# A nanobody against a charged face of a halobacterial UspA domain

The site on this UspA domain protein from Halobacteria posed a problem of mixed chemistry. Its helices carried acidic and basic side chains close to a few aliphatic ones, while an adjoining loop exposed backbone groups. A binder covering such a surface has to compensate for the water it strips from each polar group.

Target sequence: MYDSILLPTDGSENASEALSHAIEAANSYDADLHIVSVVDERVILAAAPEDKEEVREDLAAEANDAVEELTARATDAGLDVTAATPSGVPYREILSYADDEAVDLLVLGTHGRTGREKRLNLGSTTERVIKDGDRPVLVVDIS

Starting nanobody (VHH) sequence: QVQLVESGGGLVQPGRSLRLSCAASGYTAGRYINAWYRQAPGKQRELVASIYSSGSTQYADSVKGRFTISRDNGKNTVYLQMNSLKPEDTAVYYCNVLAPNYWGQGTQVTVSS

Co-folded model of the target and the binder:
Amino acid sequence: MYDSILLPTDGSENASEALSHAIEAANSYDADLHIVSVVDERVILAAAPEDKEEVREDLAAEANDAVEELTARATDAGLDVTAATPSGVPYREILSYADDEAVDLLVLGTHGRTGREKRLNLGSTTERVIKDGDRPVLVVDIS
Amino acid sequence: QVQLVESGGGLVQPGRSLRLSCAASGYTAGRYINAWYRQAPGKQRELVASIYSSGSTQYADSVKGRFTISRDNGKNTVYLQMNSLKPEDTAVYYCNVLAPNYWGQGTQVTVSS
Repeated sequence: MYDSILLPTDGSENASEALSHAIEAANSYDADLHIVSVVDERVILAAAPEDKEEVREDLAAEANDAVEELTARATDAGLDVTAATPSGVPYREILSYADDEAVDLLVLGTHGRTGREKRLNLGSTTERVIKDGDRPVLVVDIS
Repeated sequence: QVQLVESGGGLVQPGRSLRLSCAASGYTAGRYINAWYRQAPGKQRELVASIYSSGSTQYADSVKGRFTISRDNGKNTVYLQMNSLKPEDTAVYYCNVLAPNYWGQGTQVTVSS
């Protein structure tokens, strides 16, 4: 039985489909749902000095908008939702958040299938979360 | 429920030092980007210093070498050490967390003879 489920999001359309699965799982187990969007500090630190303020504002707005949209949908579905927008390196912050909040299940999307052979593209964050983590993961194929 | 409370402002003579504190509650400061901004009368608010979750720091050119941002995770507090203060540093100083975008109420710093 899962008591606490984490859905990391980057605000893409892939997050919307992963959310649907996270909602169904949370309802099935009567679990709390955590929605996290990480402000990637590497993007800010790598930006040219004249662009840093704009990049900071854009990333913060994207993270806030992503969690707000998905939180509204999950709350409308009757869930108890916690949202957060920590900063750092995405896979590290996702795993650290999961440890701190005693998350039992991660729900992750893919970047769909790529190439002519339609190979599954997990994305670098998802791959690292799976590789470096030690808890159940539900991977939602977003093709 | 998130609160940022600034303290440590005041009236000081040019060349002196002040240390501003920003006590955070309702979130863990070390997991977010924290910043100090300042706003002089009639001017736009400007970024003074930032501290990232990694501990990396950045400063406005006007304060480099004089100001130091730091964080004490045990006290959940962000600091701004301001040395060699100049009259042009006179402003209301605000503590900020980038996302979610929360602001303190501000603390006045006045540098004058």

Binding was never measured; all structures and effects described here came from computational prediction. Residues are numbered sequentially along each chain, without an antibody numbering scheme. Each design was made from the best one so far, the incumbent, and compared with it.

## The CDR loops and the target's Glu41

The first design combined Y52F, G55A and A99P. In CDR2, Tyr52 had rested against target Glu41, Ile44 and Leu45, while Gly55 had no lasting partner. In CDR3, Ala99 had touched target Ala60 and made a backbone hydrogen bond to target Thr85. Under these mutations, predicted affinity fell sharply, and no reliable pose emerged. Proline may have disturbed the CDR3 backbone, but its effect could not be separated from the others.

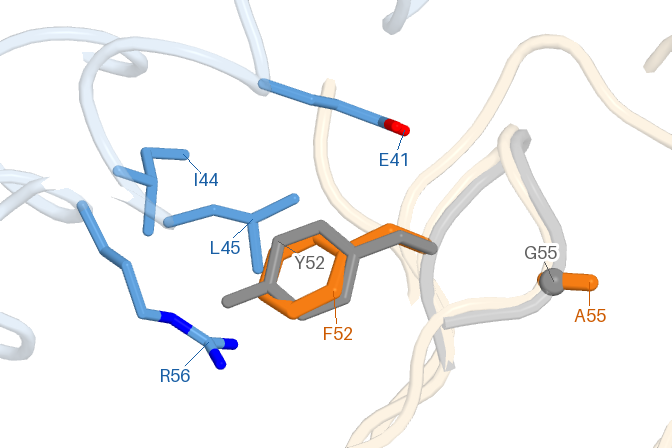
Y52F and G55A are overlaid on the earlier pose near target Glu41, Ile44 and Leu45, with old side chains gray, new ones orange and target residues blue. Each close-up shows one of several predicted models, with close polar atoms joined by dashes; only those that persist from model to model count as bonds in the text.

The next design carried R31M, Y52F and S53R. Binder Arg31 had formed salt bridges with target Glu93 and Asp100, Tyr52 had covered the target's Ile44 patch, and Ser53 had hydrogen-bonded to target Glu41 and the Ser87 backbone. Modelled binding deteriorated greatly versus the incumbent. The binder could not be placed with confidence, plausibly because polar anchors in both loops had been replaced.

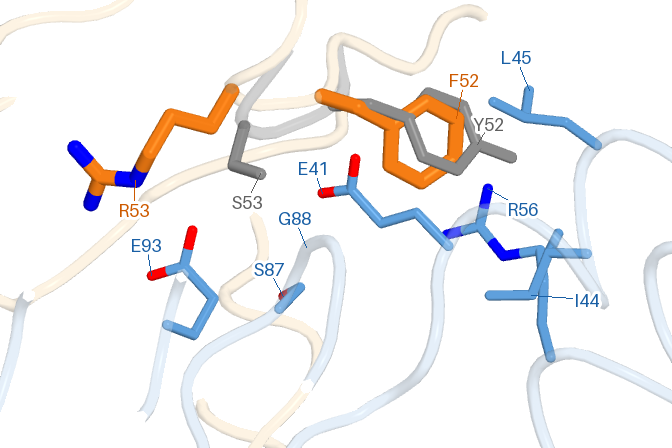
S53R and Y52F are overlaid on the earlier pose beside target Glu41, Ile44, Leu45 and Ser87.

## The helical face around target Lys52 and Arg56

A35D changed a CDR1 alanine that had only grazed target Arg56. For the complex, this was predicted to be a strongly affinity-enhancing change. Binder Asp35 formed a salt bridge with that arginine, a gain that apparently outweighed the loss of the backbone hydrogen bond from binder Ala99 to target Thr85. The short carboxylate seemed well placed to meet a charge that a methyl group could not satisfy. This design became the incumbent.

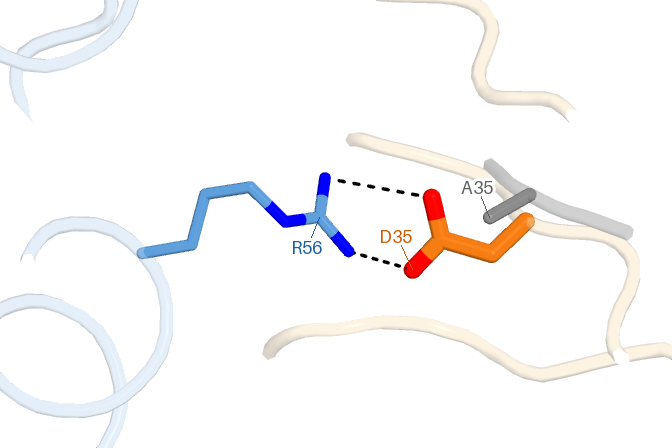
A35D is shown beside target Arg56.

Q58E replaced a CDR2 glutamine that had lain against target Lys52. Under Q58E, predicted affinity held about steady, and the incumbent stayed. Binder Glu58 made a salt bridge with the lysine and also touched target Leu45. The ion pair may have done little more than repay the cost of desolvating its charges.

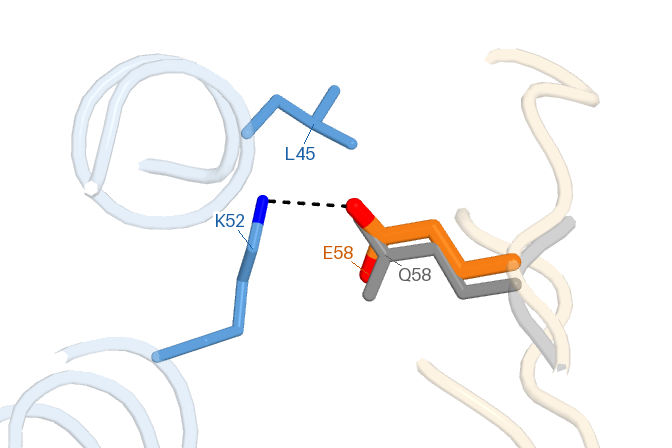
Q58E is shown with target Leu45 and Lys52.

L98E altered the CDR3 leucine that had nestled against target Arg56 and Ala60. Computed binding deteriorated severely versus the incumbent, with no dependable pose. A nearby arginine was evidently not enough to make an acid welcome. Glutamate probably sacrificed nonpolar packing while competing for a charge already paired with binder Asp35.

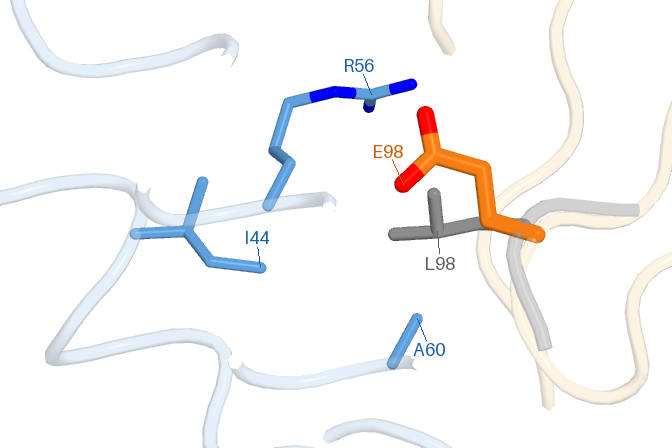
L98E is overlaid on the earlier pose near target Ile44, Arg56 and Ala60.

Y32F, S50K and L98A came together. Binder Tyr32 had lain on target Thr85 and Pro86, while binder Ser50 had hydrogen-bonded to target Arg56 and binder Leu98 had packed against it. The variant was predicted to be strongly affinity-reducing, and its placement was uncertain. A lysine facing an arginine and a shortened CDR3 side chain were both plausible causes.

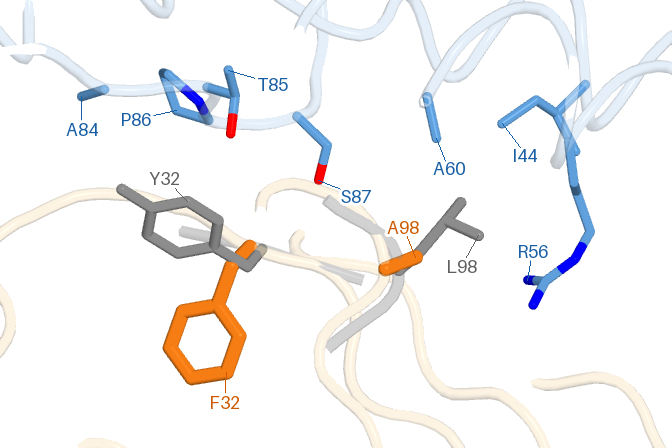
Y32F and L98A are overlaid on the earlier pose with target Arg56, Ala60, Thr85 and Pro86.

Another design joined Y52F, S56T and Q58E. Binder Tyr52 had contacted target Glu41, Ile44 and Leu45, and binder Ser56 and Gln58 had leaned on target Leu45 and Lys52, respectively. Under this combination, predicted affinity went up. Phe52 kept the tyrosine's partners, Thr56 only brushed the leucine, and Glu58 formed its salt bridge with the lysine. Binder Ser54 lost a backbone hydrogen bond to target Glu41. A ring without a hydroxyl may have suited the partly aliphatic patch, though this comparison isolated no single mutation. All three joined A35D in the new incumbent.

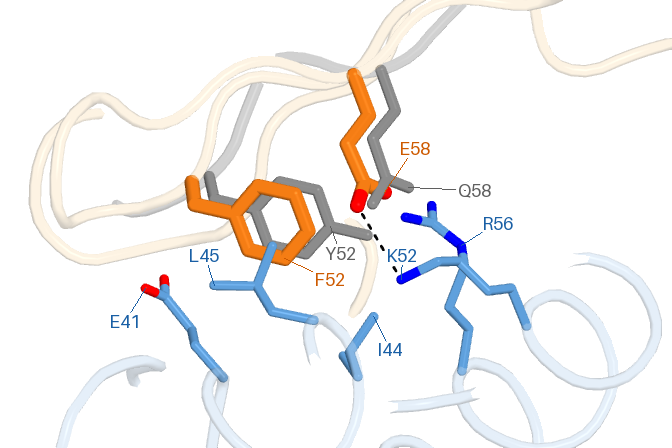
Y52F and Q58E are shown with target Glu41, Ile44, Leu45 and Lys52.

## CDR1 and CDR3 between target loop and helix

R31V, I33M and A99K were introduced together. Binder Arg31 had paired its backbone with that of target Ser87 and its charge with target Glu93 and Asp100. Binder Ile33 had engaged target Glu41 and Ser87, and binder Ala99 had touched target Ala60. Modelled binding deteriorated markedly versus the incumbent, and the pose moved. Val31 found no stable partner, Met33 kept only packing against target Ser87, and Lys99 lay on target Asn64 and Thr85. The framework gained contacts with target Glu53, but binder Ser53 lost its hydrogen bonds to target Glu41. The new contacts apparently could not replace the original anchors.

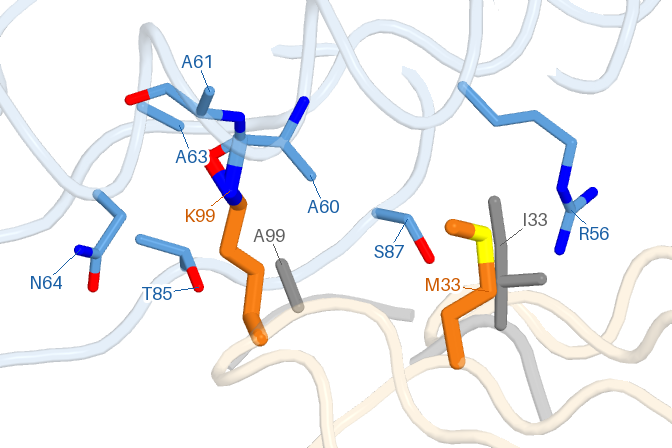
I33M and A99K are shown with target Ala60, Asn64, Thr85 and Ser87.

L98A, now alone, shortened the side chain that had met target Arg56 and Ala60. It was computed to be a strongly affinity-reducing change. Alanine scarcely reached either residue. Although some contacts appeared elsewhere, binder Arg31 lost its bonds to target Ser87 and Glu93, and binder Tyr32 left target Pro86. The leucine's bulk therefore seemed to help seat CDR1 as well.

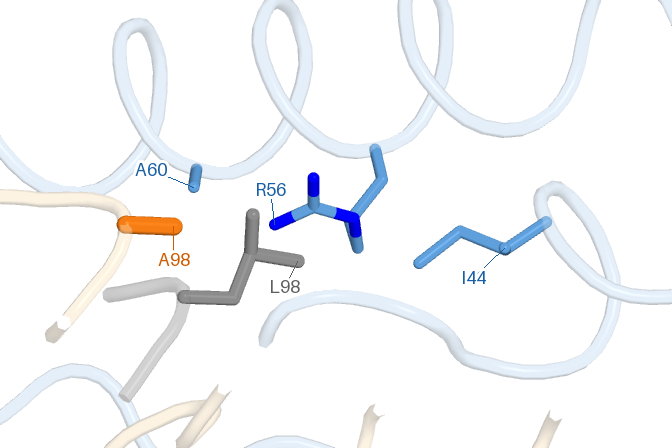
L98A is shown with target Ile44, Arg56 and Ala60.

## CDR2 along the target's acidic edge

F52L, S53N and S54Y changed consecutive binder residues. Phe52 had covered target Glu41, Ile44 and Leu45, Ser53 had bonded to target Glu41 and Ser87, and Ser54 had just skimmed the same glutamate. Under these mutations, predicted affinity went down. Leu52 no longer reached target Ile44, and Asn53 traded a hydrogen bond with target Glu41 for one with target Glu93. Tyr54 spread over target Gly88, Val89, Arg92 and Glu93, adding hydrogen bonds. The wider footprint seemingly did not repay what was lost.

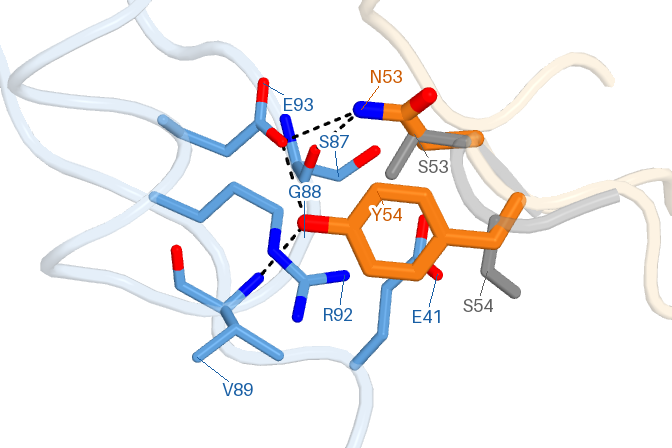
S53N and S54Y are shown with target Glu41, Ser87, Val89, Arg92 and Glu93.

S53R by itself replaced the serine linking target Glu41 to the Ser87 backbone. Predicted binding deteriorated steeply versus the incumbent, leaving no trustworthy pose. Despite the acidic surroundings, arginine was probably too large for the space in which serine had made its short hydrogen bonds.

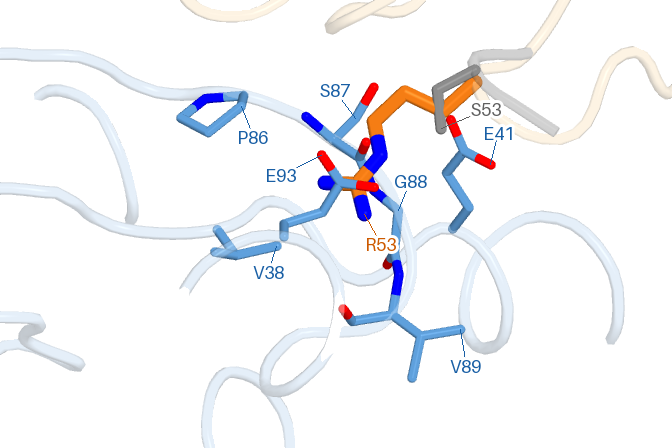
S53R is overlaid on the earlier pose among target Glu41, Ser87, Gly88 and Glu93.

T56S restored the starting residue where threonine had made only glancing contact with target Leu45. The change was predicted to be roughly affinity-neutral, so Thr56 stayed. Serine settled against the leucine, and binder Ser54 regained its backbone hydrogen bond to target Glu41. Since Q58E alone had also been neutral, this pointed indirectly to Y52F, perhaps together with Q58E, as the source of the earlier gain.

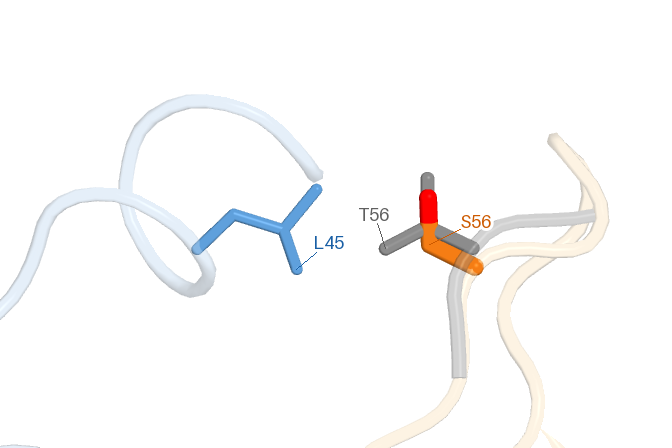
T56S is shown beside target Leu45.

S53R was then combined with L98R and A99L. The serine had bonded to target Glu41 and Ser87, the leucine had met target Arg56 and Ala60, and the alanine had shared the latter contact. Under this set, computed affinity dropped heavily, and no convincing pose was found. S53R alone had been similarly damaging, so little could be inferred about the CDR3 mutations.

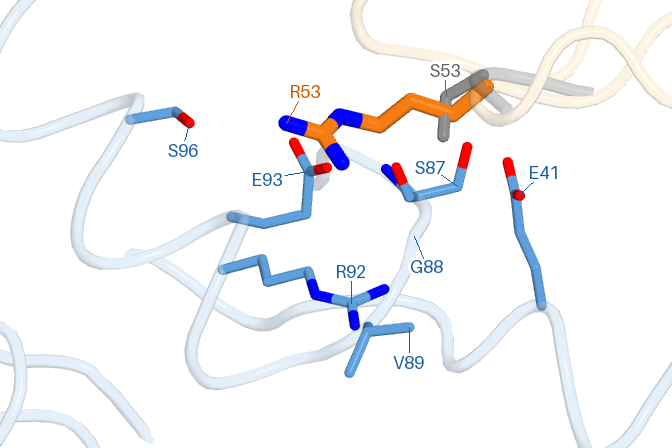
S53R is overlaid on the earlier pose near target Glu41, Ser87, Arg92 and Glu93.

S53D put a small acid in place of the same serine between target Glu41 and Ser87. Modelled binding deteriorated versus the incumbent. Asp53 kept the backbone hydrogen bond to target Glu41 and rested on target Ser87 and Gly88, but lost the serine's other hydrogen bonds. Its charge sat close to target Glu41 and Glu93, and repulsion likely contributed, even though binder Ser54 gained bonds to the former.

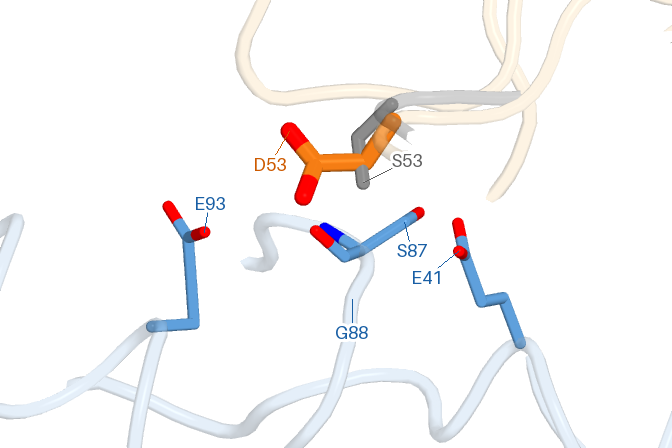
S53D is shown with target Glu41, Ser87, Gly88 and Glu93.

## CDR1 on the target loop, CDR2 on the helices

One design brought together Y32R, F52I and E58D. Binder Tyr32 had covered target Thr85 and Pro86, Phe52 had sat on the target's Ile44 patch, and Glu58 had paired with target Lys52. The variant was predicted to reduce affinity greatly. In a shifted pose, Arg32 retained only target Pro86, Ile52 missed target Ile44, and Asp58 hardly reached the lysine. Hydrogen bonds from binder Ile33 and Ser50 also disappeared. Losing both rings and shortening the acid may each have loosened the fit.

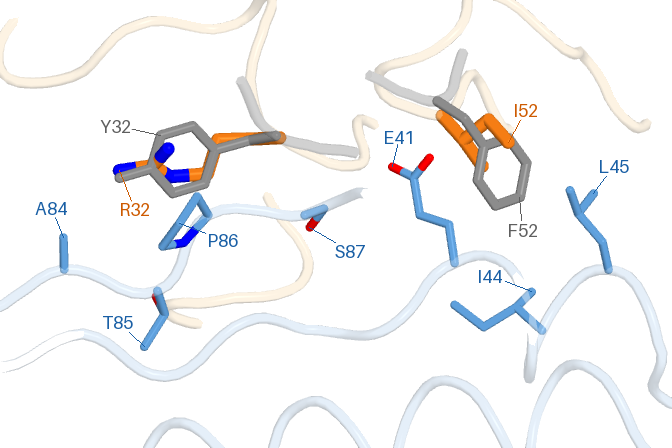
F52I and Y32R are shown with target Glu41, Ile44, Leu45, Thr85 and Pro86.

R31Y exchanged the arginine that had held target Ser87 through its backbone and target Glu93 and Asp100 through its charge. Under R31Y, predicted affinity fell a long way. Tyr31 made no persistent contact, and binder Ile33 drew away from target Glu41, although binder Ala99 recovered its bond to target Thr85. A neutral ring presumably could not substitute for a flexible cation between two acids.

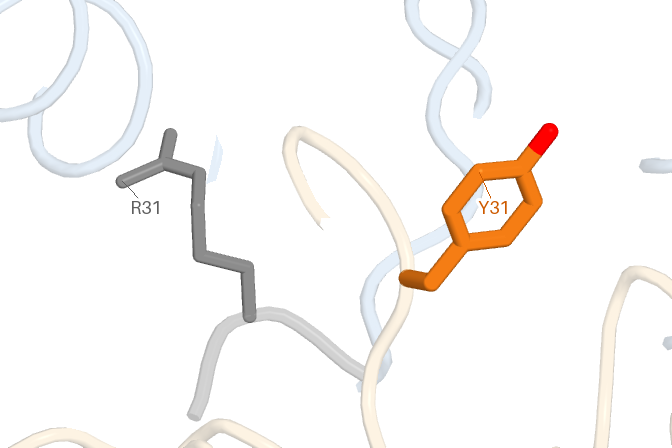
R31Y is shown with the old binder laid onto the new pose and no target residue close enough to draw.

Y32W, S54R and E58I were made together. The tyrosine had rested on target Thr85 and Pro86, the serine had lightly touched target Glu41, and the glutamate had paired with target Lys52. Computed binding deteriorated drastically versus the incumbent. Without a credible pose, contacts could not explain the result, though added bulk and the removed charge were both candidates.

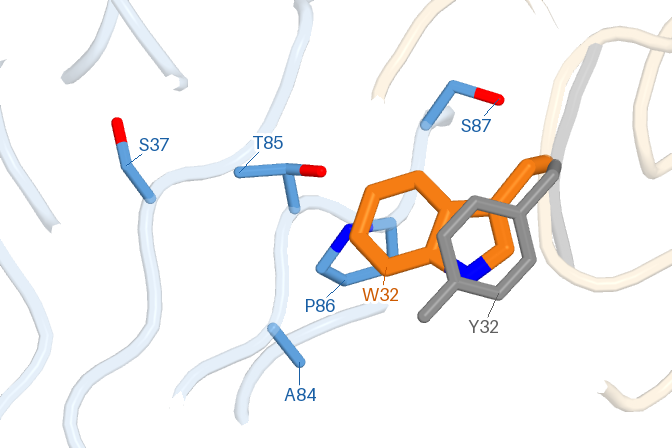
Y32W is overlaid on the earlier pose beside target Ala84, Thr85, Pro86 and Ser87.

## The interface as a whole

The best design carried A35D, Y52F, S56T and Q58E. It was predicted to bind far better than the starting nanobody, and its interface was modelled with confidence.

Final sequence: QVQLVESGGGLVQPGRSLRLSCAASGYTAGRYINDWYRQAPGKQRELVASIFSSGTTEYADSVKGRFTISRDNGKNTVYLQMNSLKPEDTAVYYCNVLAPNYWGQGTQVTVSS

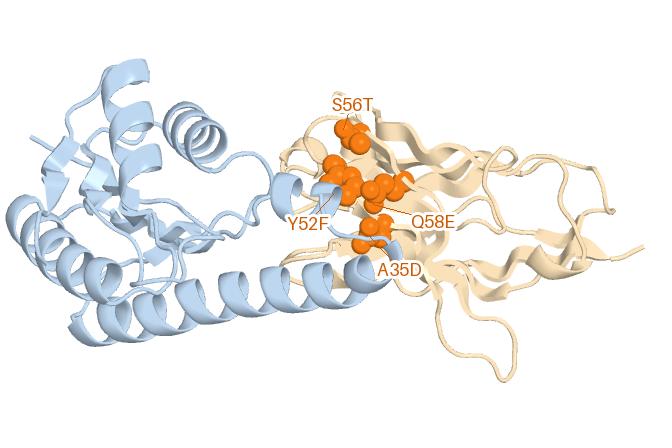
The whole final complex is shown with the target pale blue, the binder pale orange and the side chains that differ from the start as orange spheres.

The predictions favored complementary charges at particular binder positions: aspartate at 35 for target Arg56, the clearest single gain, and arginine at 31 for target Glu93 and Asp100. They also favored leucine's nonpolar bulk at 98, against target Arg56 and Ala60, and a small, neutral serine at 53, between target Glu41 and Ser87.

Less direct evidence supported phenylalanine at binder position 52, over target Ile44 and Leu45. Binder Tyr32, Ile33 and Ser50 held contacts in the best model but were never mutated alone. Serine and threonine were interchangeable at binder position 56, and glutamate at 58 brought no clear benefit by itself.

The predictions disfavored arginine or aspartate at binder position 53, alanine or glutamate at 98, and loss of the arginine at 31. On this target, an added charge was expected to help only where the side chain also fitted and the main anchors stayed in place.